Variants of a minibinder against a HIT family hydrolase

The target is a HIT family hydrolase with this sequence: MSDCIFCAIAARDIHGRIVHETEHSLAFLDVNPLAPGHTLVVPKDHYARLDDLPDEISEDLFRTVDELVPRVEEAVDADATNIGLNNGPAAGQEVEHVHAHIIPRFEDDGGNPIHAVAGKRPDLSDEEMDDIESDISDL

The starting binder is: SLPTKEELRYLFYDIAKIYFGMMRELRENGRYEELEETKAMFQEVFRAFLATIKEYKEAEAAQ

Structure prediction before any mutation:
């Protein structure tokens, strides 16, 4: 039980509009939704970052997101969804507990695609791209 | 009369909605000192609420 509001929702210490629960995950409506049906999916245990998740917790989380997307879309008659999460304060994570967003989208809703979240595009050389490719591949 | 435990949980839901809305607006407007103050205030309200819920649970267990 910590200072974490999502942990408190999972413990049922505070109210949440819970829409789904698995062994390791809980899904509930965002209290300040960006669109009708805006849903959060969280691990029930407290982890601040994606890389902190044990494998079985991570697998359950993303399976739960995958299963909920069509249910959310159908429930609010959405045309599409954006799915993602802010991993770390620099990406805008306000609550330091892993939470994936399912954000319903509607034709002509004036919203932006997910690739528009970053500010300034980098000017990377082929050599810089090659170095990054190698470093991520962890050969 | 005193609110029920469930009524308190719904009340806190409404309070959280207000605070998260305020924090988002402060961040979007670059008002970071006020954002930190608002976060701290929300944490105190949250702790008080959890303490109140704990008192209700303890009273129920004593019945």
């Amino acid at each position: 039980m910590s200072d974490c509001i999502f942990c408190a929702i999972a413990a049922r210490d505070i109210h949440g509009r819970i829409v789904h629960e698995t062994e390791h995950s809980l899904a509930f409506l965002d209290v300040n939704p960006l669109a009708p049906g805006h849903t959060l999916v969280v691990p029930k245990d407290h982890y601040a970052r994606l890389d902190d998740l044990p494998d079985e917790i991570s697998e359950d989380l993303f399976r739960t997101v995958d299963e909920l997307v069509p249910r959310v879309e159908e429930a609010v008659d959405a045309d599409a969804t954006n799915i993602g999460l802010n991993n770390g304060p620099a990406a805008g994570q306000e609550v330091e507990h892993v939470h994936a967003h399912i954000i319903p989208r509607f034709e002509d809703d004036g919203g932006n695609p997910i690739h528009a979240v970053a500010g300034k595009r980098p000017d990377l050389s082929d050599e810089e791209m090659d170095d990054i490719e190698s470093d991520i591949s962890d050969l | 009369s005193l609110p029920t435990k469930e009524e308190l949980r719904y009340l806190f839901y409404d309070i959280a909605k207000i605070y998260f809305g305020m924090m988002r607006e402060l961040r979007e407007n670059g008002r970071y000192e006020e954002l930190e103050e608002t976060k701290a205030m929300f944490q105190e309200v949250f702790r008080a609420f959890l303490a109140t819920i704990k008192e209700y649970k303890e009273a129920e267990a004593a019945q």

Every structure and binding outcome here is a computed prediction, with no affinity measurement behind it.

1. With K to H at position 57, in the binder's second helix, predicted affinity sinks below that of the reference, the best design so far and at this point the starting one. K57 forms a salt bridge with target D13, whereas the mutant cannot be placed reliably on the target. Histidine is shorter and mostly uncharged, so it may be a poor partner for that aspartate.

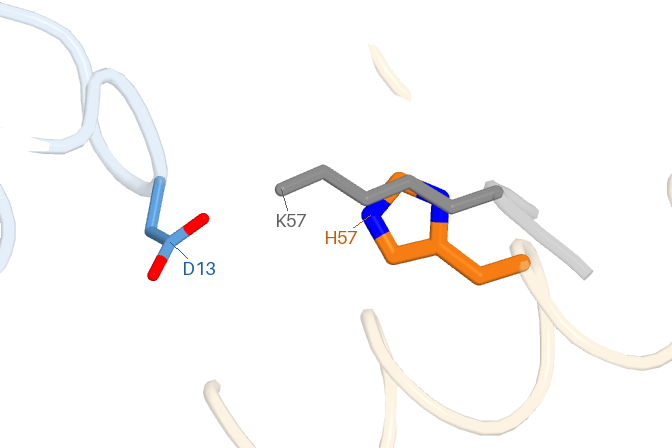
K to H at binder position 57 beside target D13, with the old side chain in gray, the new one in orange and the target in blue. In every panel, a dashed line is a polar contact in that particular model; the description keeps to bonds found in a majority of the models.

2. If we introduce Y to N at position 10, in the first helix, we can expect steady binding. Y10 rests against target H15, which the smaller asparagine only grazes. The full ring contact seems dispensable in this setting, but the change brings no gain and Y10 stays.

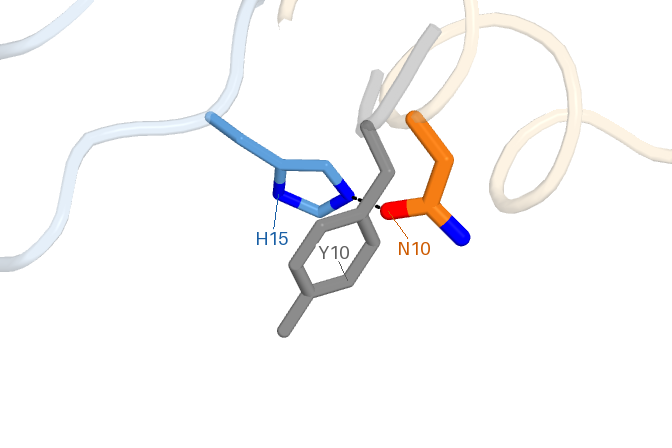
Y to N at binder position 10, with target H15.

3. K to D at position 17, in the first helix, is predicted to reduce affinity compared with the reference. K17 lies against target V31, and the mutant has no trustworthy bound arrangement to compare. Aspartate lacks lysine's long hydrocarbon stem and reverses its charge, which may be unwelcome on this acidic target.

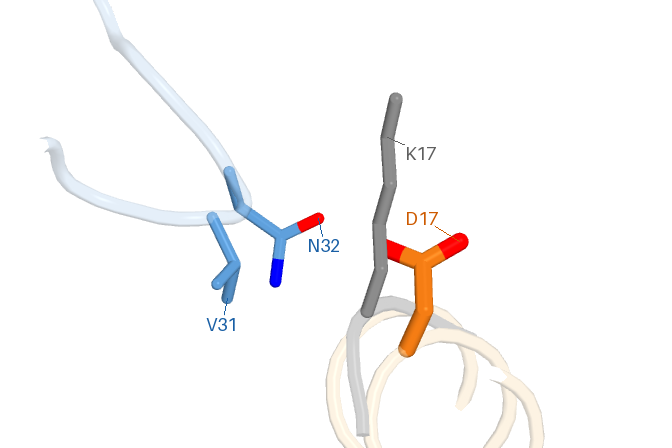
K to D at binder position 17, with target V31 and N32.

4. The mutant with F to R at position 46, in the second helix, falls below the reference in computed affinity. F46 sits against target D3, C4, I5 and A8, while with arginine the binder's placement is uncertain. A likely cause is the cost of burying a charge on a largely nonpolar patch, even with an aspartate nearby.

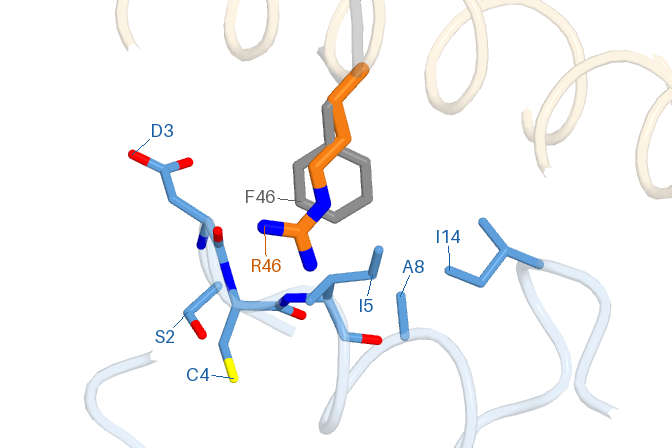
F to R at binder position 46, laid onto the earlier design's pose, with target S2, D3, C4, I5, A8 and I14.

5. If we introduce G to A at position 21, in the first helix, modelled binding holds steady. Both residues make only glancing contact with target N32. Alanine generally suits a helix better than glycine, but its methyl group adds no evident contact here, and G21 is retained.

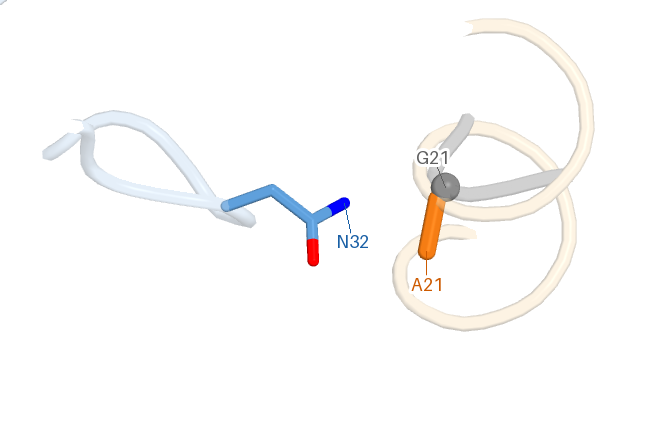
G to A at binder position 21, with target N32.

6. K to H at position 39, in the second helix, is predicted to preserve affinity. K39 has no consistent contact with the target in the reference, and histidine just brushes target E94. With little interaction to lose or gain, a level result is unsurprising, and the reference is unchanged.

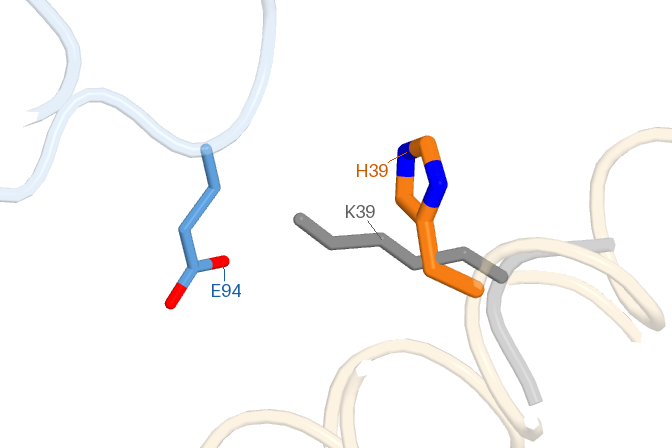
K to H at binder position 39, with target E94.

7. With F to L at position 46, predicted affinity rises far above the reference. Leucine keeps the contacts with target D3, C4 and I5 but gives up A8. Elsewhere, binder I53 comes to rest on target D13, and binder R47 loses its salt bridge to target D3. A smaller side chain that is still nonpolar, unlike arginine, may let the second helix seat better. This mutant becomes the reference.

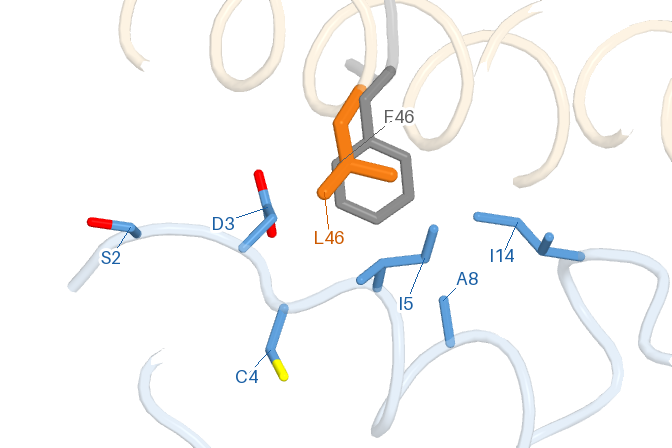
F to L at binder position 46, with target S2, D3, C4, I5, A8 and I14.

8. If we introduce F to M at position 12, in the first helix, we can expect tighter binding. Both side chains lean on target I14, but binder R9 now also lies against target R12 and makes a hydrogen bond between its backbone and that of target H15. Flexible methionine may fit around I14 more easily than a rigid ring, letting the helix settle against this loop. M12 joins L46 in the reference.

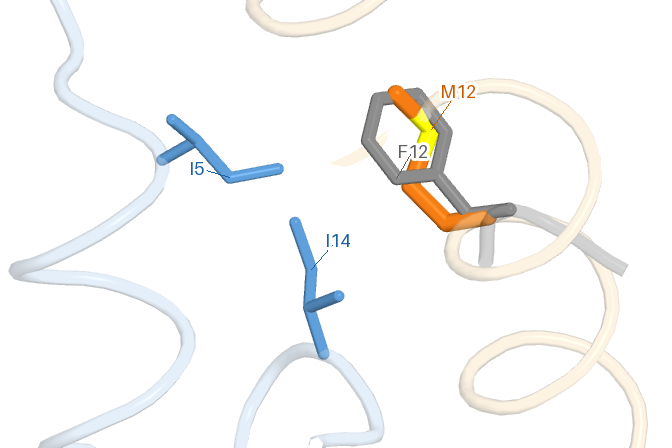
F to M at binder position 12, with target I5 and I14.

9. M to I at position 12 is predicted to reduce affinity. Isoleucine still meets target I14, while binder R9 stops resting against target R12 and binder R27 picks up target G92. All three residues tried here are nonpolar, so shape probably matters, with branched isoleucine less adaptable than methionine. M12 stays.

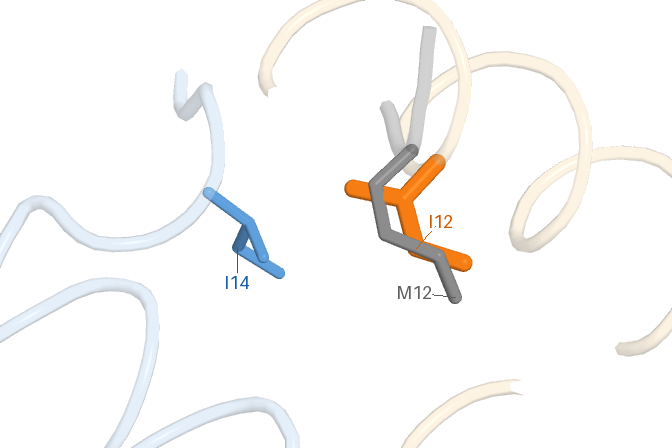
M to I at binder position 12, with target I14.

10. The mutant with K to F at position 17 drops below the reference in modelled affinity. K17 only skims target V31 in this reference, whereas phenylalanine presses against it, and binder R47 gains contact with target D3. These added contacts do not explain the loss. As with aspartate, removing the positive charge may be what hurts.

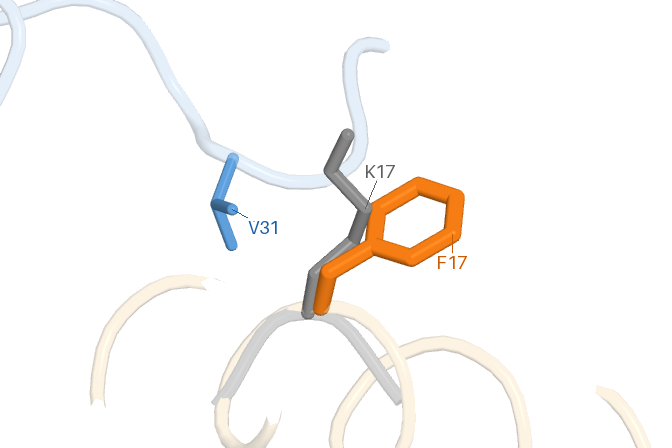
K to F at binder position 17, with target V31.

11. If we introduce K to N at position 57, predicted binding is about the same. The salt bridge to target D13 becomes a hydrogen bond, and binder R9 no longer lies against target R12. Asparagine's amide apparently serves D13 in a way histidine does not, so a full charge seems unnecessary here. The reference keeps K57.

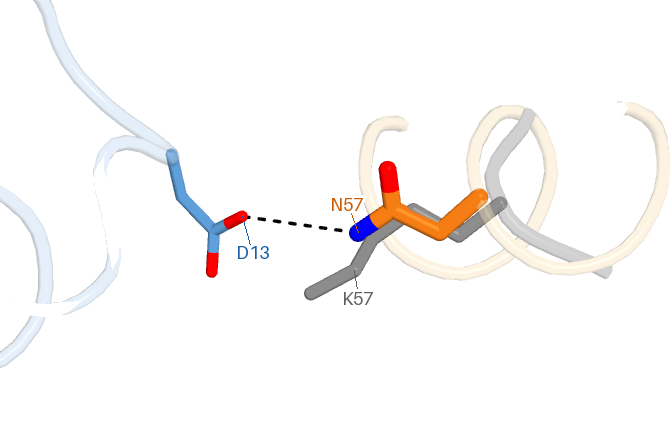
K to N at binder position 57, with target D13.

12. F to W at position 49, in the second helix, is predicted to lower affinity. F49 contacts target I14, while tryptophan covers both D13 and I14, and binder R47 gains contact with target D3. The larger ring may fit awkwardly against this loop, though the contacts alone do not show why it fares worse.

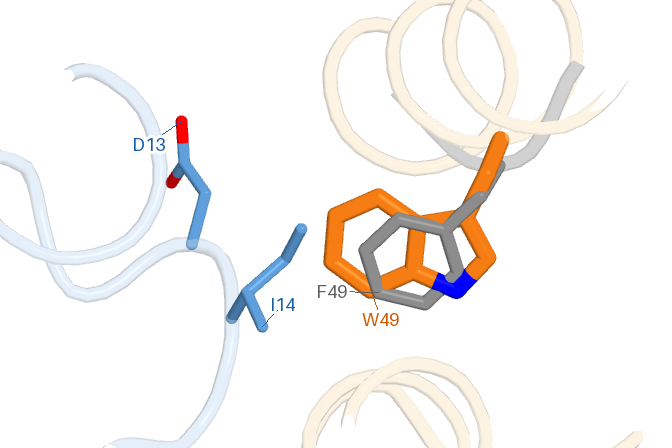
F to W at binder position 49, with target D13 and I14.

13. With K to R at position 17, computed affinity stays level with the reference. Arginine makes fuller contact with target V31 than lysine does, to no clear benefit, and is not carried forward. Set beside aspartate and phenylalanine, it suggests that a long, positively charged side chain matters more here than closer contact with V31.

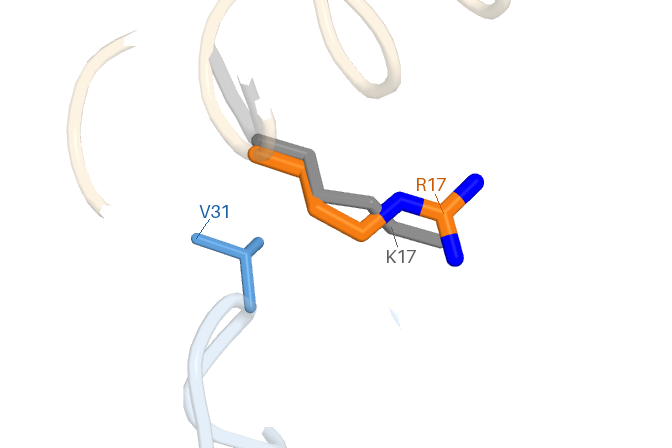
K to R at binder position 17, with target V31.

14. If we introduce I to H at position 53, in the second helix, we can expect looser binding. Histidine keeps isoleucine's contact with target D13 and adds a hydrogen bond to it, while binder R9 loses its packing against target R12. The new bond may not repay the cost of taking polar groups out of water and giving up a nonpolar side chain.

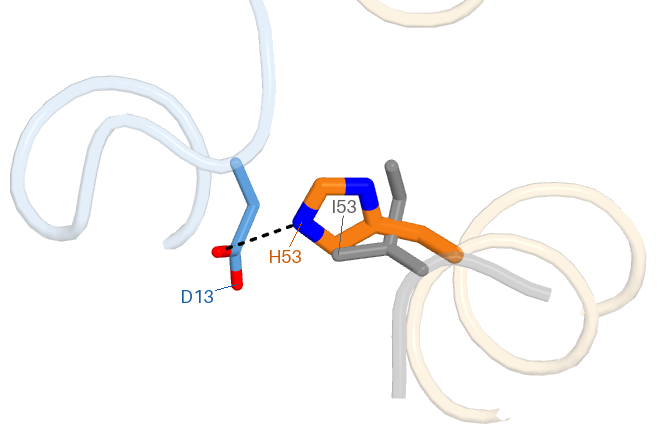
I to H at binder position 53, with target D13.

15. Y to S at position 10 is predicted to reduce affinity compared with the reference. Serine scarcely reaches target H15, where tyrosine rests, and binder R9 loses both its packing against target R12 and its backbone hydrogen bond with H15. Asparagine is tolerated with similarly little H15 contact, so the disturbance at R9 may be the difference, although the two mutations are made in different references.

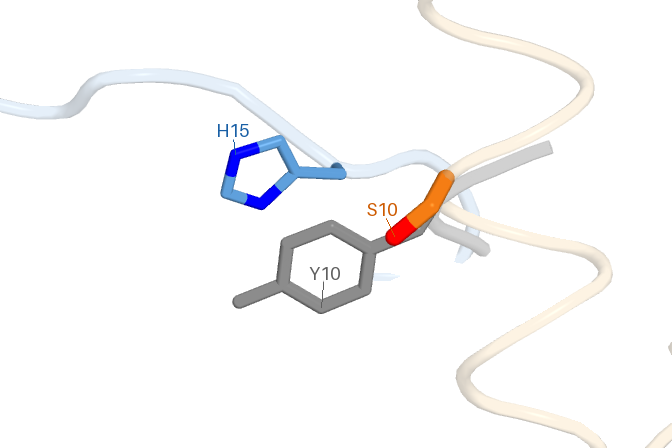
Y to S at binder position 10, with target H15.

16. The mutant with R to L at position 9, in the first helix, sinks far below the reference in predicted affinity. R9 runs along target R12, D13, I14 and H15, forming hydrogen bonds to the backbone of R12 and H15. Leucine retains only the I14 contact, and a new contact between binder K39 and target E94 does not compensate. Arginine's reach and hydrogen bond donors appear central to holding this loop.

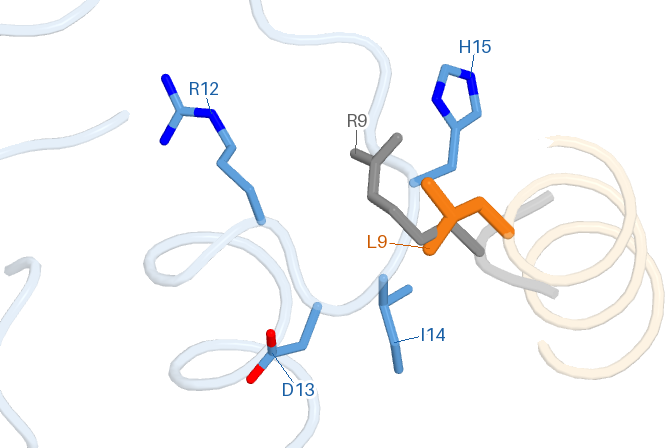
R to L at binder position 9, with target R12, D13, I14 and H15.

17. If we introduce F to Y at position 49, modelled binding tightens. The ring stays against target I14, and the residue gains a hydrogen bond to the backbone of target D13. Tyrosine's hydroxyl probably supplies this link while preserving the fit of a single ring, without tryptophan's bulk. Y49 is carried into the reference.

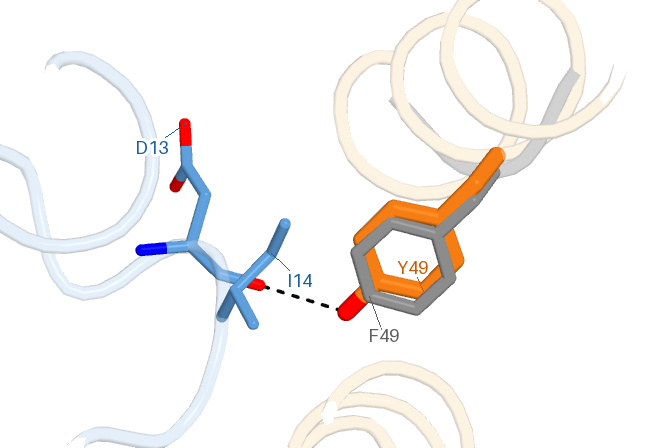
F to Y at binder position 49, with target D13 and I14.

18. M to K at position 22, in the first helix, is predicted to preserve affinity. Neither residue makes lasting contact with the target, which probably explains why the added charge matters little. M22 is retained.

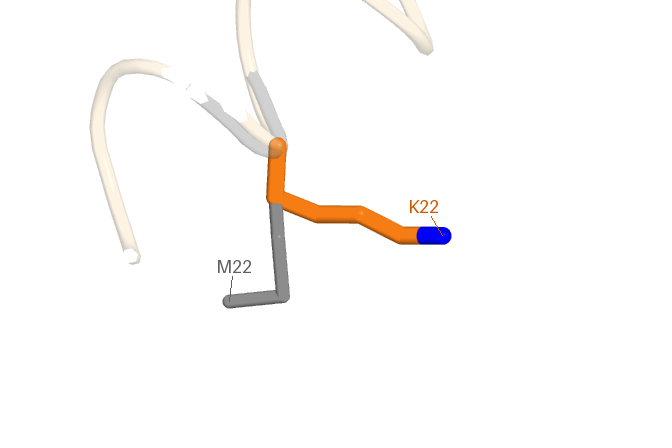
M to K at binder position 22, with no target residue close enough to be drawn.

The best design overall is mutant 17, which combines F to L at position 46, F to M at position 12 and F to Y at position 49. It is predicted to bind far better than the starting binder, and its interface is modelled with confidence.

Its sequence is: SLPTKEELRYLMYDIAKIYFGMMRELRENGRYEELEETKAMFQEVLRAYLATIKEYKEAEAAQ

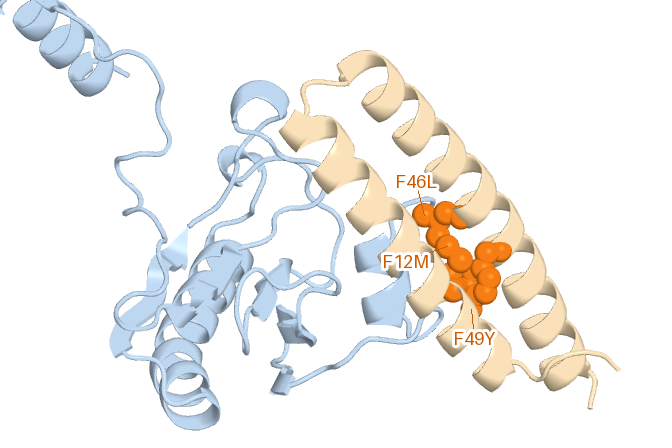
The whole final complex, with the target in pale blue, the binder in pale orange and the side chains that differ from the start as orange spheres.

The predictions favor a binder that holds the target loop from R12 to H15 through both nonpolar contact and hydrogen bonds to its backbone. On the binder, that means arginine at position 9, flexible methionine at 12 and tyrosine at 49, all touching target I14. Around them, position 53 does better with isoleucine than histidine, and position 57 accepts lysine or asparagine as a partner for target D13. Tyrosine at 10 covers target H15, with asparagine tolerated in the starting design.

At the target patch from D3 to I5, the predictions favor a moderately sized nonpolar residue at binder position 46, where leucine gives the largest gain. Near target V31, they favor lysine or arginine at position 17. The final model also places binder F20 and F42 against target I5, Y13 against target H15, R17 and V31, and R24 against target N32. Salt bridges link binder R27 and K39 to target E94, and binder R47 to target D3. Of these supporting positions only 39 is varied, with little effect in the starting design, so their individual importance is unknown.

The changes to avoid on the binder are leucine at 9 above all, then serine at 10, isoleucine at 12, aspartate or phenylalanine at 17, arginine at 46, tryptophan at 49 and histidine at 53 or 57. Several of these add contacts and still lower predicted affinity, so the predictions favor side chains matched to each site in size, flexibility and charge over those that simply touch more of the target.